The target is a DUF4911 domain-containing protein from Bdellovibrionota, and the sequence used may cover just one domain of it.

Target sequence: MSATDYKTQLWHLVLRAPKEESAFIYFQLESNEGLAFYSTLDSSLNAEYRDIELHSPISLKPEVEQFLSYLESKISLERIVDEVIEDTAHIKGHQN

The binder is an antibody Fv with a heavy chain (HC) and a light chain (LC).

Starting design: VH: EVQLQQSGAELVRPGASVKLSCTASGFTITDVTIHWVKQRPEQGLEWIGRINPANGDTRYAPKFQDKATITADTSSNTAYLQLSSLTSEDTAVYYCTRPASRWVTYLAYWGQGTTLTVSS VL: DIQMTQTTSSLSASLGDRVTISCRASQDIERRLNWYQQKPDGTVKLLIYYTTFLRSGVPSRFSGSGSGTDYSLTISNLEQEDIATYFCQQDSGKTSTFGGGTKVEIK

Computed backbone of the complex, before any changes:
């Protein structure tokens, strides 16, 4: 088994922002490559807001918190989901 | 482990007041909002309101604004629900509950409930 | 206040059935819809938040869907432990409201 087969915990966030701010959020996420996997939820694509979903390894929580603090200082931002979840793709286990 | 431990059952007379408690363990109540929910016998859940213990801010559903008072004591890590001018309509189970974090509103952790009986 | 309606107050189904519970909001709640399970002993647990996300530890036979004003909870393979009352809840407005609940029984 390789290290990539170990189960990890993910910080699962959904951030809601005005639709005009989504480009700024994406620019900041792109400038901080490796912080999270992210996408805009399809359900918000025709709304006046955008719901941006993030998954980040829990080990990066301090970095993600700093990133969120920065975003919150610049734009109106709401967390509508904030959970620690298990990465079920890695449940298969670990062989030593 | 996150837990909300509620006070024991109460039997009270109409017209009195009662104060129900909800003690947190595994977290500090200033980290989240604390919510109260009512359930009358054989009835559904009703959201009463919530407090942000960090600053004392409260919000109530309209039907409870003149009935309920939510407070918190950060030194004892305890939230309270006070109900005034009790009637038979106040006979219910009362739950305290909290969201997953200070940022969200879905109610992730629930107390065991406190049964209040208002009887002459 | 945003009213939440579960028109079915009670339903009976057999073990293994697919069960769908409906919930309607009086206005668009922007998918801010949560589902709770209350067991007969009074224990309340969060099952699903933000319409579709499954709470950790909740069996995958539970799923949620919907948008706008119309939402549903589906149990794909009803089990004995799923005997409970299910409540939807909106958290989009200034105040939160619950639906009236749907009691699921085994026939």
């Amino acid at each position: 088994m390789s290290a990539t087969d170990y189960k990890t915990q993910l910080w699962h966030l959904v951030l809601r922002a005005p639709k005009e701010e989504s480009a700024f959020i994406y620019f900041q996420l792109e400038s901080n490559e490796g912080l999270a996997f992210y996408s805009t939820l399809d359900s918000s694509l025709n709304a006046e807001y955008r719901d941006i979903e993030l998954h980040s390894p829990i080990s990066l929580k301090p970095e993600v918190e700093q990133f969120l603090s920065y975003l919150e200082s610049k734009i109106s931002l709401e967390r509508i989901v904030d959970e620690v979840i298990e990465d079920t793709a890695h449940i298969k286990g670990h062989q030593n | 482990e996150v837990q909300l431990q509620q006070s024991g059952a109460e039997l009270v007379r109409p017209g009195a007041s009662v104060k129900l408690s909800c003690t947190a363990s595994g977290f500090t109540i200033t980290d989240v909002t604390i919510h109260w929910v009512k359930q009358r016998p054989e009835q559904g859940l009703e959201w009463i309101g919530r407090i942000n213990p960090a600053n004392g801010d409260t919000r109530y559903a309209p039907k409870f604004q003149d009935k309920a008072t939510i407070t918190a004591d950060t030194s004892s890590n305890t939230a309270y629900l006070q109900l005034s001018s009790l009637t038979s309509e106040d006979t219910a189970v009362y739950y305290c509950t909290r969201p997953a974090s200070r940022w969200v509103t879905y109610l992730a952790y629930w107390g065991q409930g406190t049964t209040l009986t208002v009887s002459s | 206040d945003i009213q939440m309606t579960q028109t079915t107050s009670s339903l009976s189904a057999s073990l293994g059935d697919r069960v769908t519970i409906s919930c309607r909001a009086s206005q668009d709640i922007e998918r801010r819809l949560n589902w709770y399970q209350q067991k007969p002993d009074g224990t309340v647990k969060l099952l699903i938040y933000y319409t579709t996300f499954l709470r950790s530890g909740v069996p995958s036979r539970f799923s949620g869907s919907g948008s706008g004003t119309d939402y549903s909870l589906t149990i794909s393979n009803l089990e004995q432990e799923d005997i409970a009352t299910y409540f939807c809840q909106q958290d989009s407005g200034k105040t939160s409201t619950f639906g009236g609940g749907t009691k699921v029984e085994i026939k």

The site lies mainly on the target's β-strands, where hydrophobic V14, I80 and V81 sit among charged residues, including R16, E78, R79, D82 and E83. Binder residues are marked HC or LC, and numbering runs sequentially along each chain rather than by an antibody scheme. All structures and effects on binding are computed, so they are plausible estimates rather than measurements. Each round makes one swap in the parent, the best design up to that point.

## Round 1: HC 106

The swap is Y to F at HC position 106, in CDR-H3. The tyrosine rests against target V81 and E83 and hydrogen-bonds to E83 and the backbone of D82. Swap in phenylalanine and the binder ends up far weaker in the prediction. The variant cannot be placed reliably on the target. Since only the hydroxyl is removed, its hydrogen bonding is probably important.

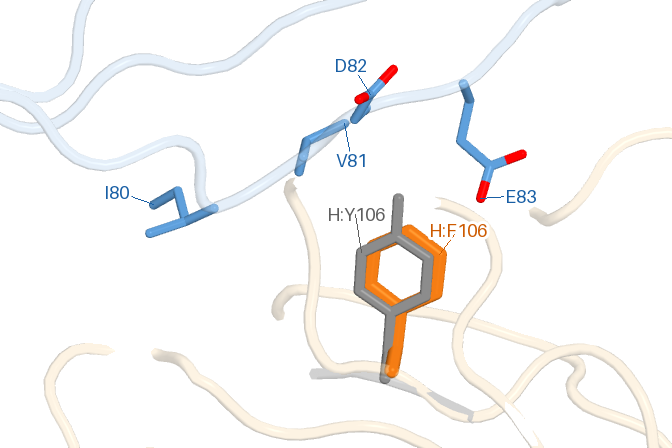
Y (gray) to F (orange) at HC 106, overlaid on the parent's pose, with target I80, V81, D82 and E83 in blue. In every panel, a dashed line is a polar contact in that particular model; some don't hold up in repeat predictions, and the text doesn't count them.

## Round 2: HC 104

V to W at HC position 104 replaces a CDR-H3 valine lying against target I80, V81 and D82. Once tryptophan is in the sequence, affinity is expected to be much lower. No dependable binding geometry emerges, possibly because the indole is too large to fit against the strand.

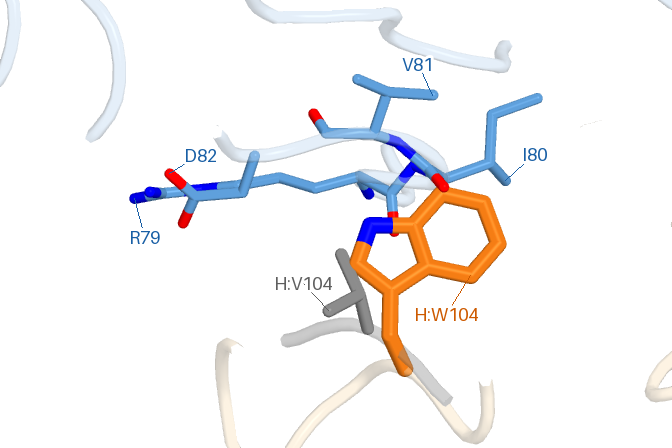
V to W at HC 104, overlaid on the parent's pose beside target R79 through D82.

## Round 3: LC 50

Y to K at LC position 50 alters CDR-L2, where the tyrosine contacts target L41, I80 and V81 and hydrogen-bonds to D51. Versus the parent, the lysine variant is predicted to be much the weaker binder. Its placement is uncertain, but a positive charge may be poorly tolerated beside these hydrophobic residues and target R16.

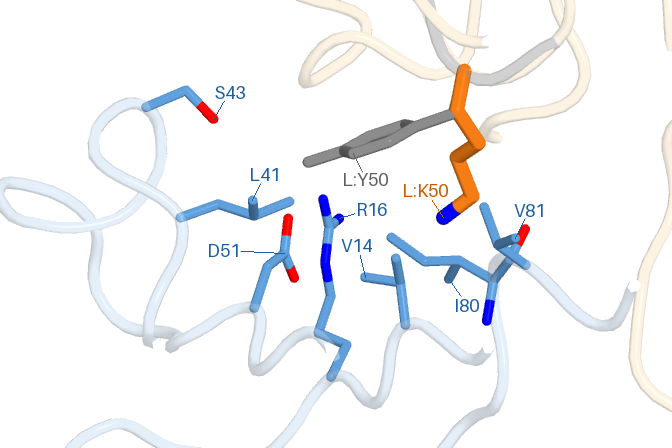
Y to K at LC 50, overlaid on the parent's pose near target R16, L41, D51, I80 and V81.

## Round 4: HC 100

A to K at HC position 100 lengthens a CDR-H3 residue that only grazes target D82 and E83. What this swap does to modelled binding is weaken it sharply. No trustworthy complex results. Despite the acidic residues nearby, there may be too little room for a lysine.

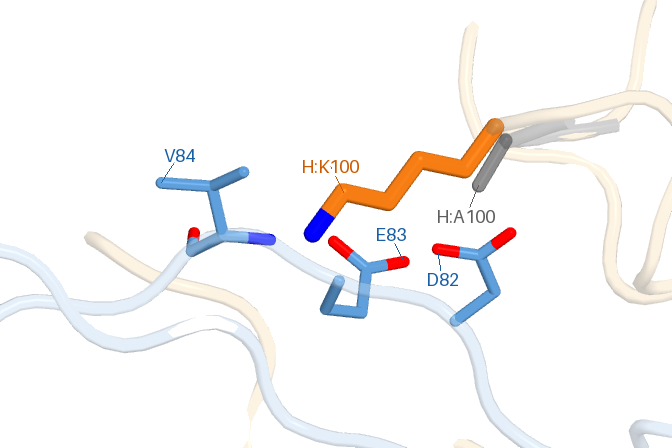
A to K at HC 100, overlaid on the parent's pose beside target D82, E83 and V84.

## Round 5: LC 53

F to L at LC position 53 removes a CDR-L2 ring that lies across target H12, V14, E53 and V81. With leucine on the binder, predicted binding is far down on the parent. The model settles on no clear arrangement. Leucine is also hydrophobic, so the ring's broad, flat shape is probably what matters.

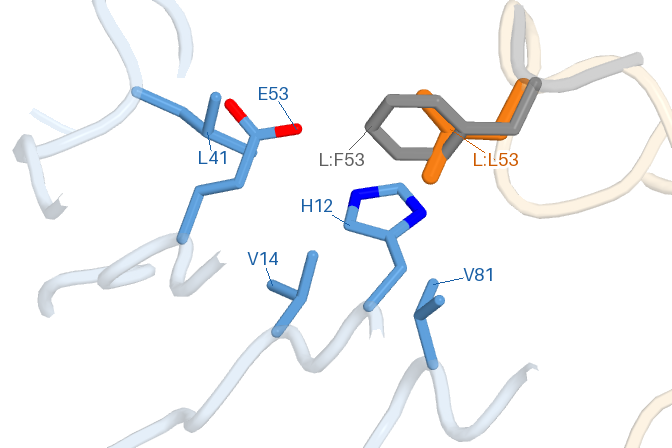
F to L at LC 53, overlaid on the parent's pose near target H12, V14, E53 and V81.

## Round 6: HC 104

V to D at HC position 104 puts a carboxylate where valine meets target I80, V81 and D82. Swap in aspartate and the binder is predicted to end up far weaker. Its contacts cannot be assigned with confidence. Burying a negative charge beside hydrophobic residues and target D82 is likely to be costly.

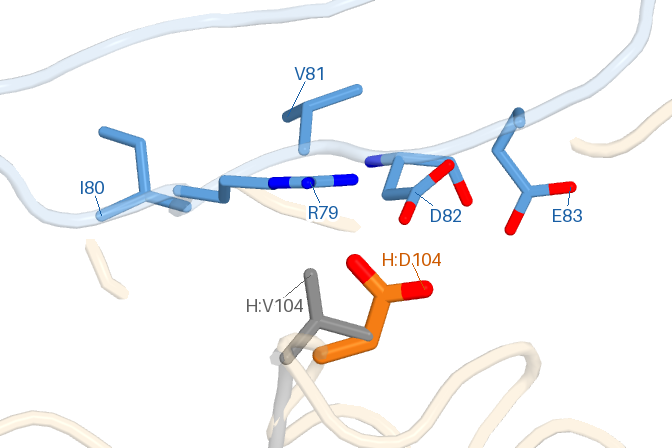
V to D at HC 104, overlaid on the parent's pose beside target R79 through E83.

## Round 7: HC 101

S to H at HC position 101 changes a CDR-H3 serine that touches and hydrogen-bonds to target D82. Once histidine is in the sequence, computed affinity is much lower. Histidine still touches target D82 but lacks the hydrogen bond, and HC V104 loses contact with target I80. The bulky ring probably cannot reproduce the bonding geometry of a short hydroxyl side chain.

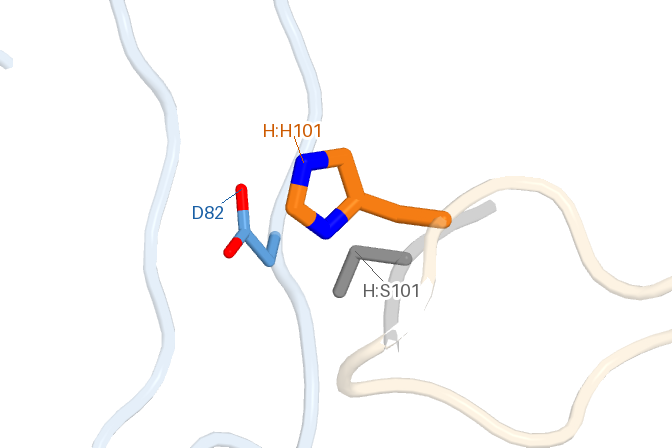
S to H at HC 101, with target D82.

## Round 8: HC 103

W to K at HC position 103 replaces a CDR-H3 tryptophan that leans on target R79. Versus the parent, the lysine variant is predicted to be the stronger binder, and it becomes the new parent.

Lysine keeps the contact with target R79 and adds a salt bridge to E72, on a target helix. HC V104 also trades its contact with target I80 for one with R79. These changes, or simply shedding the bulky indole, may outweigh the closeness of two positive charges.

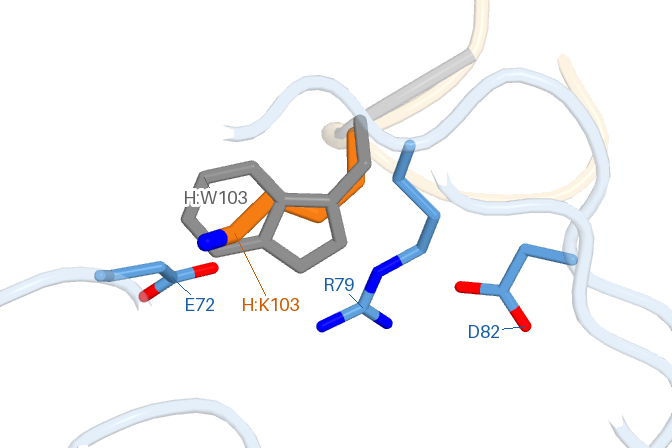
W to K at HC 103, with target E72, R79 and D82.

## Round 9: HC 106

Y to M at HC position 106 exchanges the tyrosine, which engages target V81, D82 and E83, for a flexible nonpolar chain. What methionine does to predicted binding is weaken it greatly. It makes no hydrogen bonds to the target and only brushes I80 and V81. HC K103 also loses its salt bridge to target E72, and HC V104 its contact with target R79, suggesting a wider disturbance of the loop.

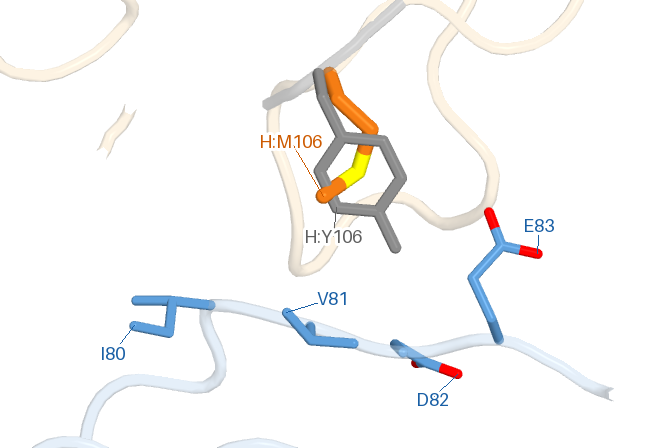
Y to M at HC 106, with target I80 through E83.

## Round 10: HC 104

V to W at HC position 104 recurs, now alongside HC K103, with the valine touching target R79, V81 and D82. With tryptophan on the binder, modelled binding is far below the parent's. Again no reliable complex is found, so the apparent lack of room persists with the new neighbour.

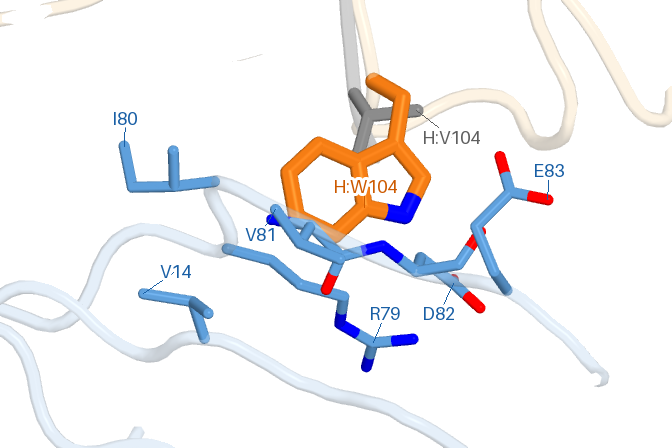
V to W at HC 104, overlaid on the parent's pose near target V14 and R79 through E83.

## Round 11: HC 103

K to Q at HC position 103 neutralises the residue that pairs with target E72 and lies against R79. Swap in glutamine and the design is expected to bind much like the parent, which is retained. Glutamine still touches target R79, with neither the salt bridge nor the charge repulsion. The two losses may cancel, or the earlier gain may owe more to removing tryptophan than to adding a charge.

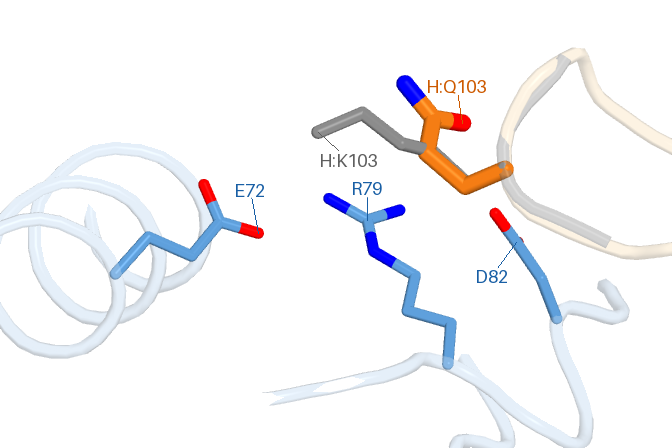
K to Q at HC 103, with target E72, R79 and D82.

## Round 12: HC 106

Y to N at HC position 106 puts a short amide in place of the tyrosine that covers target V81 and hydrogen-bonds to D82 and E83. Once asparagine is in the sequence, predicted affinity is lower. Only a faint contact with target E83 remains. Although polar, asparagine is probably too short to reach the tyrosine's partners.

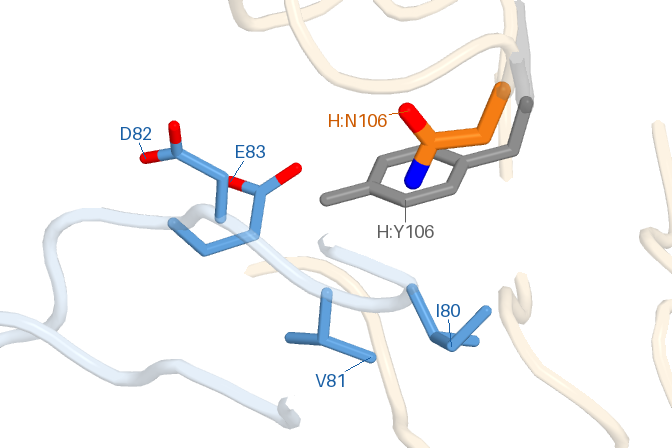
Y to N at HC 106, with target I80 through E83.

## Round 13: LC 30

E to D at LC position 30 shortens a CDR-L1 glutamate that touches target Y49 and holds target R16 through a salt bridge and a backbone hydrogen bond. Versus the parent, the aspartate variant is modelled as an equally good binder, and it is not carried forward. The salt bridge disappears while the other two contacts survive, suggesting that this charge pair contributes little.

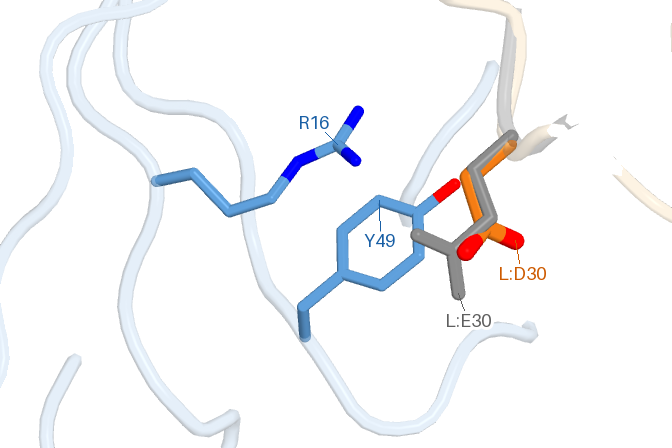
E to D at LC 30, with target R16 and Y49.

## Round 14: HC 101

S to T at HC position 101 adds a methyl group to the serine that hydrogen-bonds to target D82. What threonine does to computed binding is leave it about as it is, so serine stays. Threonine keeps the hydrogen bond and sits against target D82, supporting the idea that a well-placed hydroxyl is the main requirement.

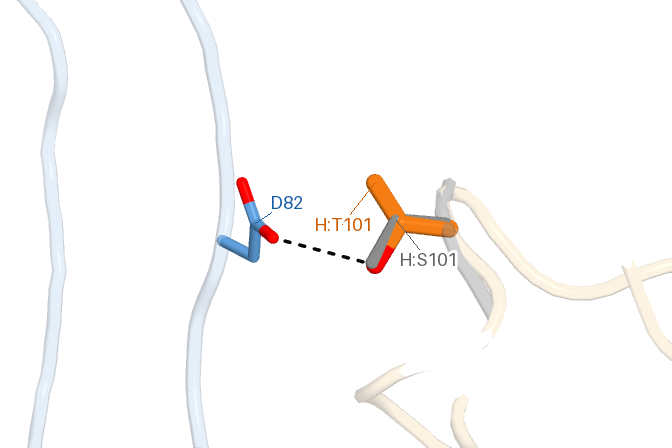
S to T at HC 101, with target D82.

## Round 15: LC 31

R to T at LC position 31 replaces a CDR-L1 arginine that contacts and hydrogen-bonds to target S43. With threonine on the binder, predicted binding is roughly flat, and the parent stands. Threonine only skims target R16, S43 and D51. Nearby, LC Y50 gains contact with target L41 and loses a hydrogen bond it makes to target R16 in this parent. The bond to target S43 appears dispensable.

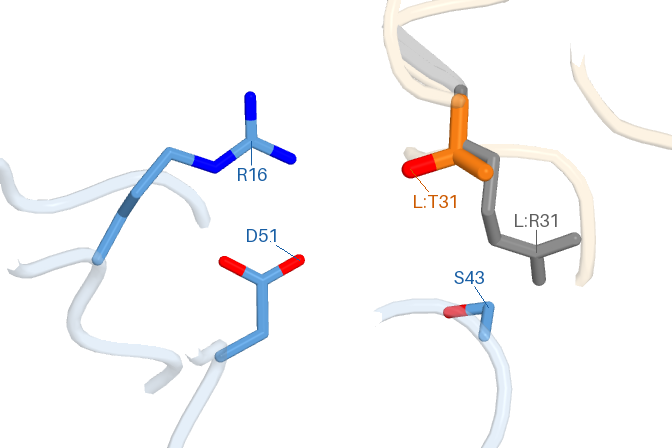
R to T at LC 31, with target R16, S43 and D51.

## Round 16: LC 31

R to G at LC position 31 removes the whole side chain that meets target S43. Swap in glycine and the design ends up with about the same predicted affinity, so arginine remains. Glycine makes no persistent contact with the target, which implies that this side chain carries little of the interface.

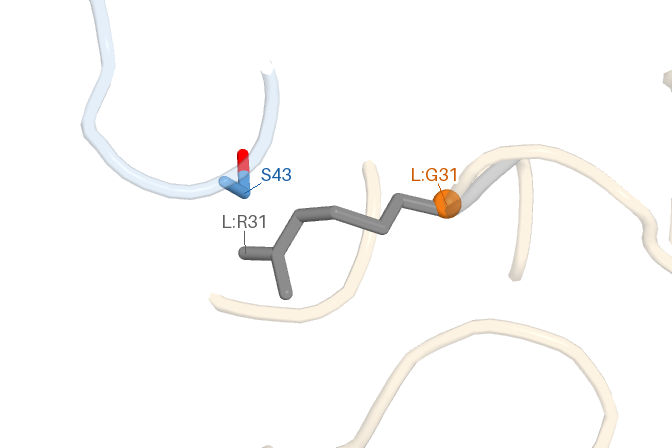
R to G at LC 31, with target S43.

## Round 17: HC 100

A to T at HC position 100 introduces a small polar side chain where alanine lightly touches target D82 and E83. Once threonine is in the sequence, affinity is predicted to be higher, and the variant becomes the parent. Threonine hydrogen-bonds to the backbone of target D82. Unlike lysine, it seems compact enough to fit while adding another anchor to the strand.

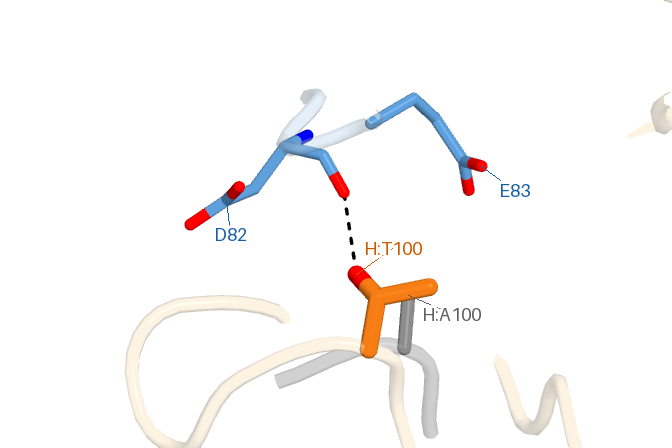
A to T at HC 100, with target D82 and E83.

## Round 18: LC 50

Y to A at LC position 50 trims a tyrosine that now hydrogen-bonds to target R16 and D51 and rests on I80 and V81. Versus the parent, the alanine variant is predicted to be the stronger binder, and the swap is kept.

Alanine scarcely reaches target I80 and V81. LC R31 loses its hydrogen bond to target S43, and LC R32 is no longer close to the like-charged target R16. Relief of crowding or repulsion may help, but the contacts alone do not clearly explain the gain.

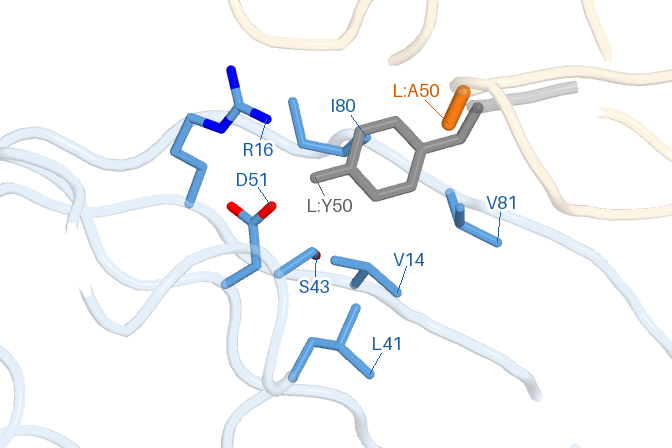
Y to A at LC 50, with target R16, L41, D51, I80 and V81.

## The final design

The best design carries three swaps: W to K at HC position 103, A to T at HC position 100 and Y to A at LC position 50. It is predicted to bind far better than the starting design, and its interface is modelled with confidence.

Final sequence: VH: EVQLQQSGAELVRPGASVKLSCTASGFTITDVTIHWVKQRPEQGLEWIGRINPANGDTRYAPKFQDKATITADTSSNTAYLQLSSLTSEDTAVYYCTRPTSRKVTYLAYWGQGTTLTVSS VL: DIQMTQTTSSLSASLGDRVTISCRASQDIERRLNWYQQKPDGTVKLLIYATTFLRSGVPSRFSGSGSGTDYSLTISNLEQEDIATYFCQQDSGKTSTFGGGTKVEIK

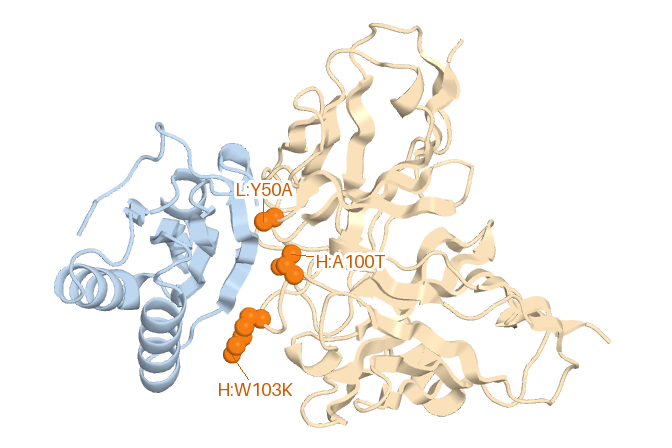
The whole final complex, with the target in pale blue, the binder in pale orange and the side chains that differ from the start as orange spheres.

## What this target wants from a binder

The predictions favor a CDR-H3 that fits closely along target R79 to E83 and supplies several hydrogen bonds. HC 106 does best as tyrosine, whose ring and hydroxyl are not matched by phenylalanine, methionine or asparagine. Small hydroxyl side chains suit target D82, with threonine at HC 100 and serine or threonine at HC 101. HC 104 favors the compact, nonpolar valine, and HC 103 favors flexible, polar lysine or glutamine over tryptophan.

On the LC, the predictions favor an aromatic ring at position 53, which in the final model covers target H12, L41 and V81, and a small side chain at position 50. LC R32 and R55 form salt bridges with target E78 and E83, respectively, and LC Y49 lies against target V81 and E83, although no swap tests these three. LC 30 accepts either acidic residue, and LC 31 tolerates even glycine.

The changes the predictions advise against are bulk at HC 100, 101 or 104, a negative charge at HC 104, lysine at LC 50, and loss of either the LC F53 ring or the HC Y106 hydroxyl.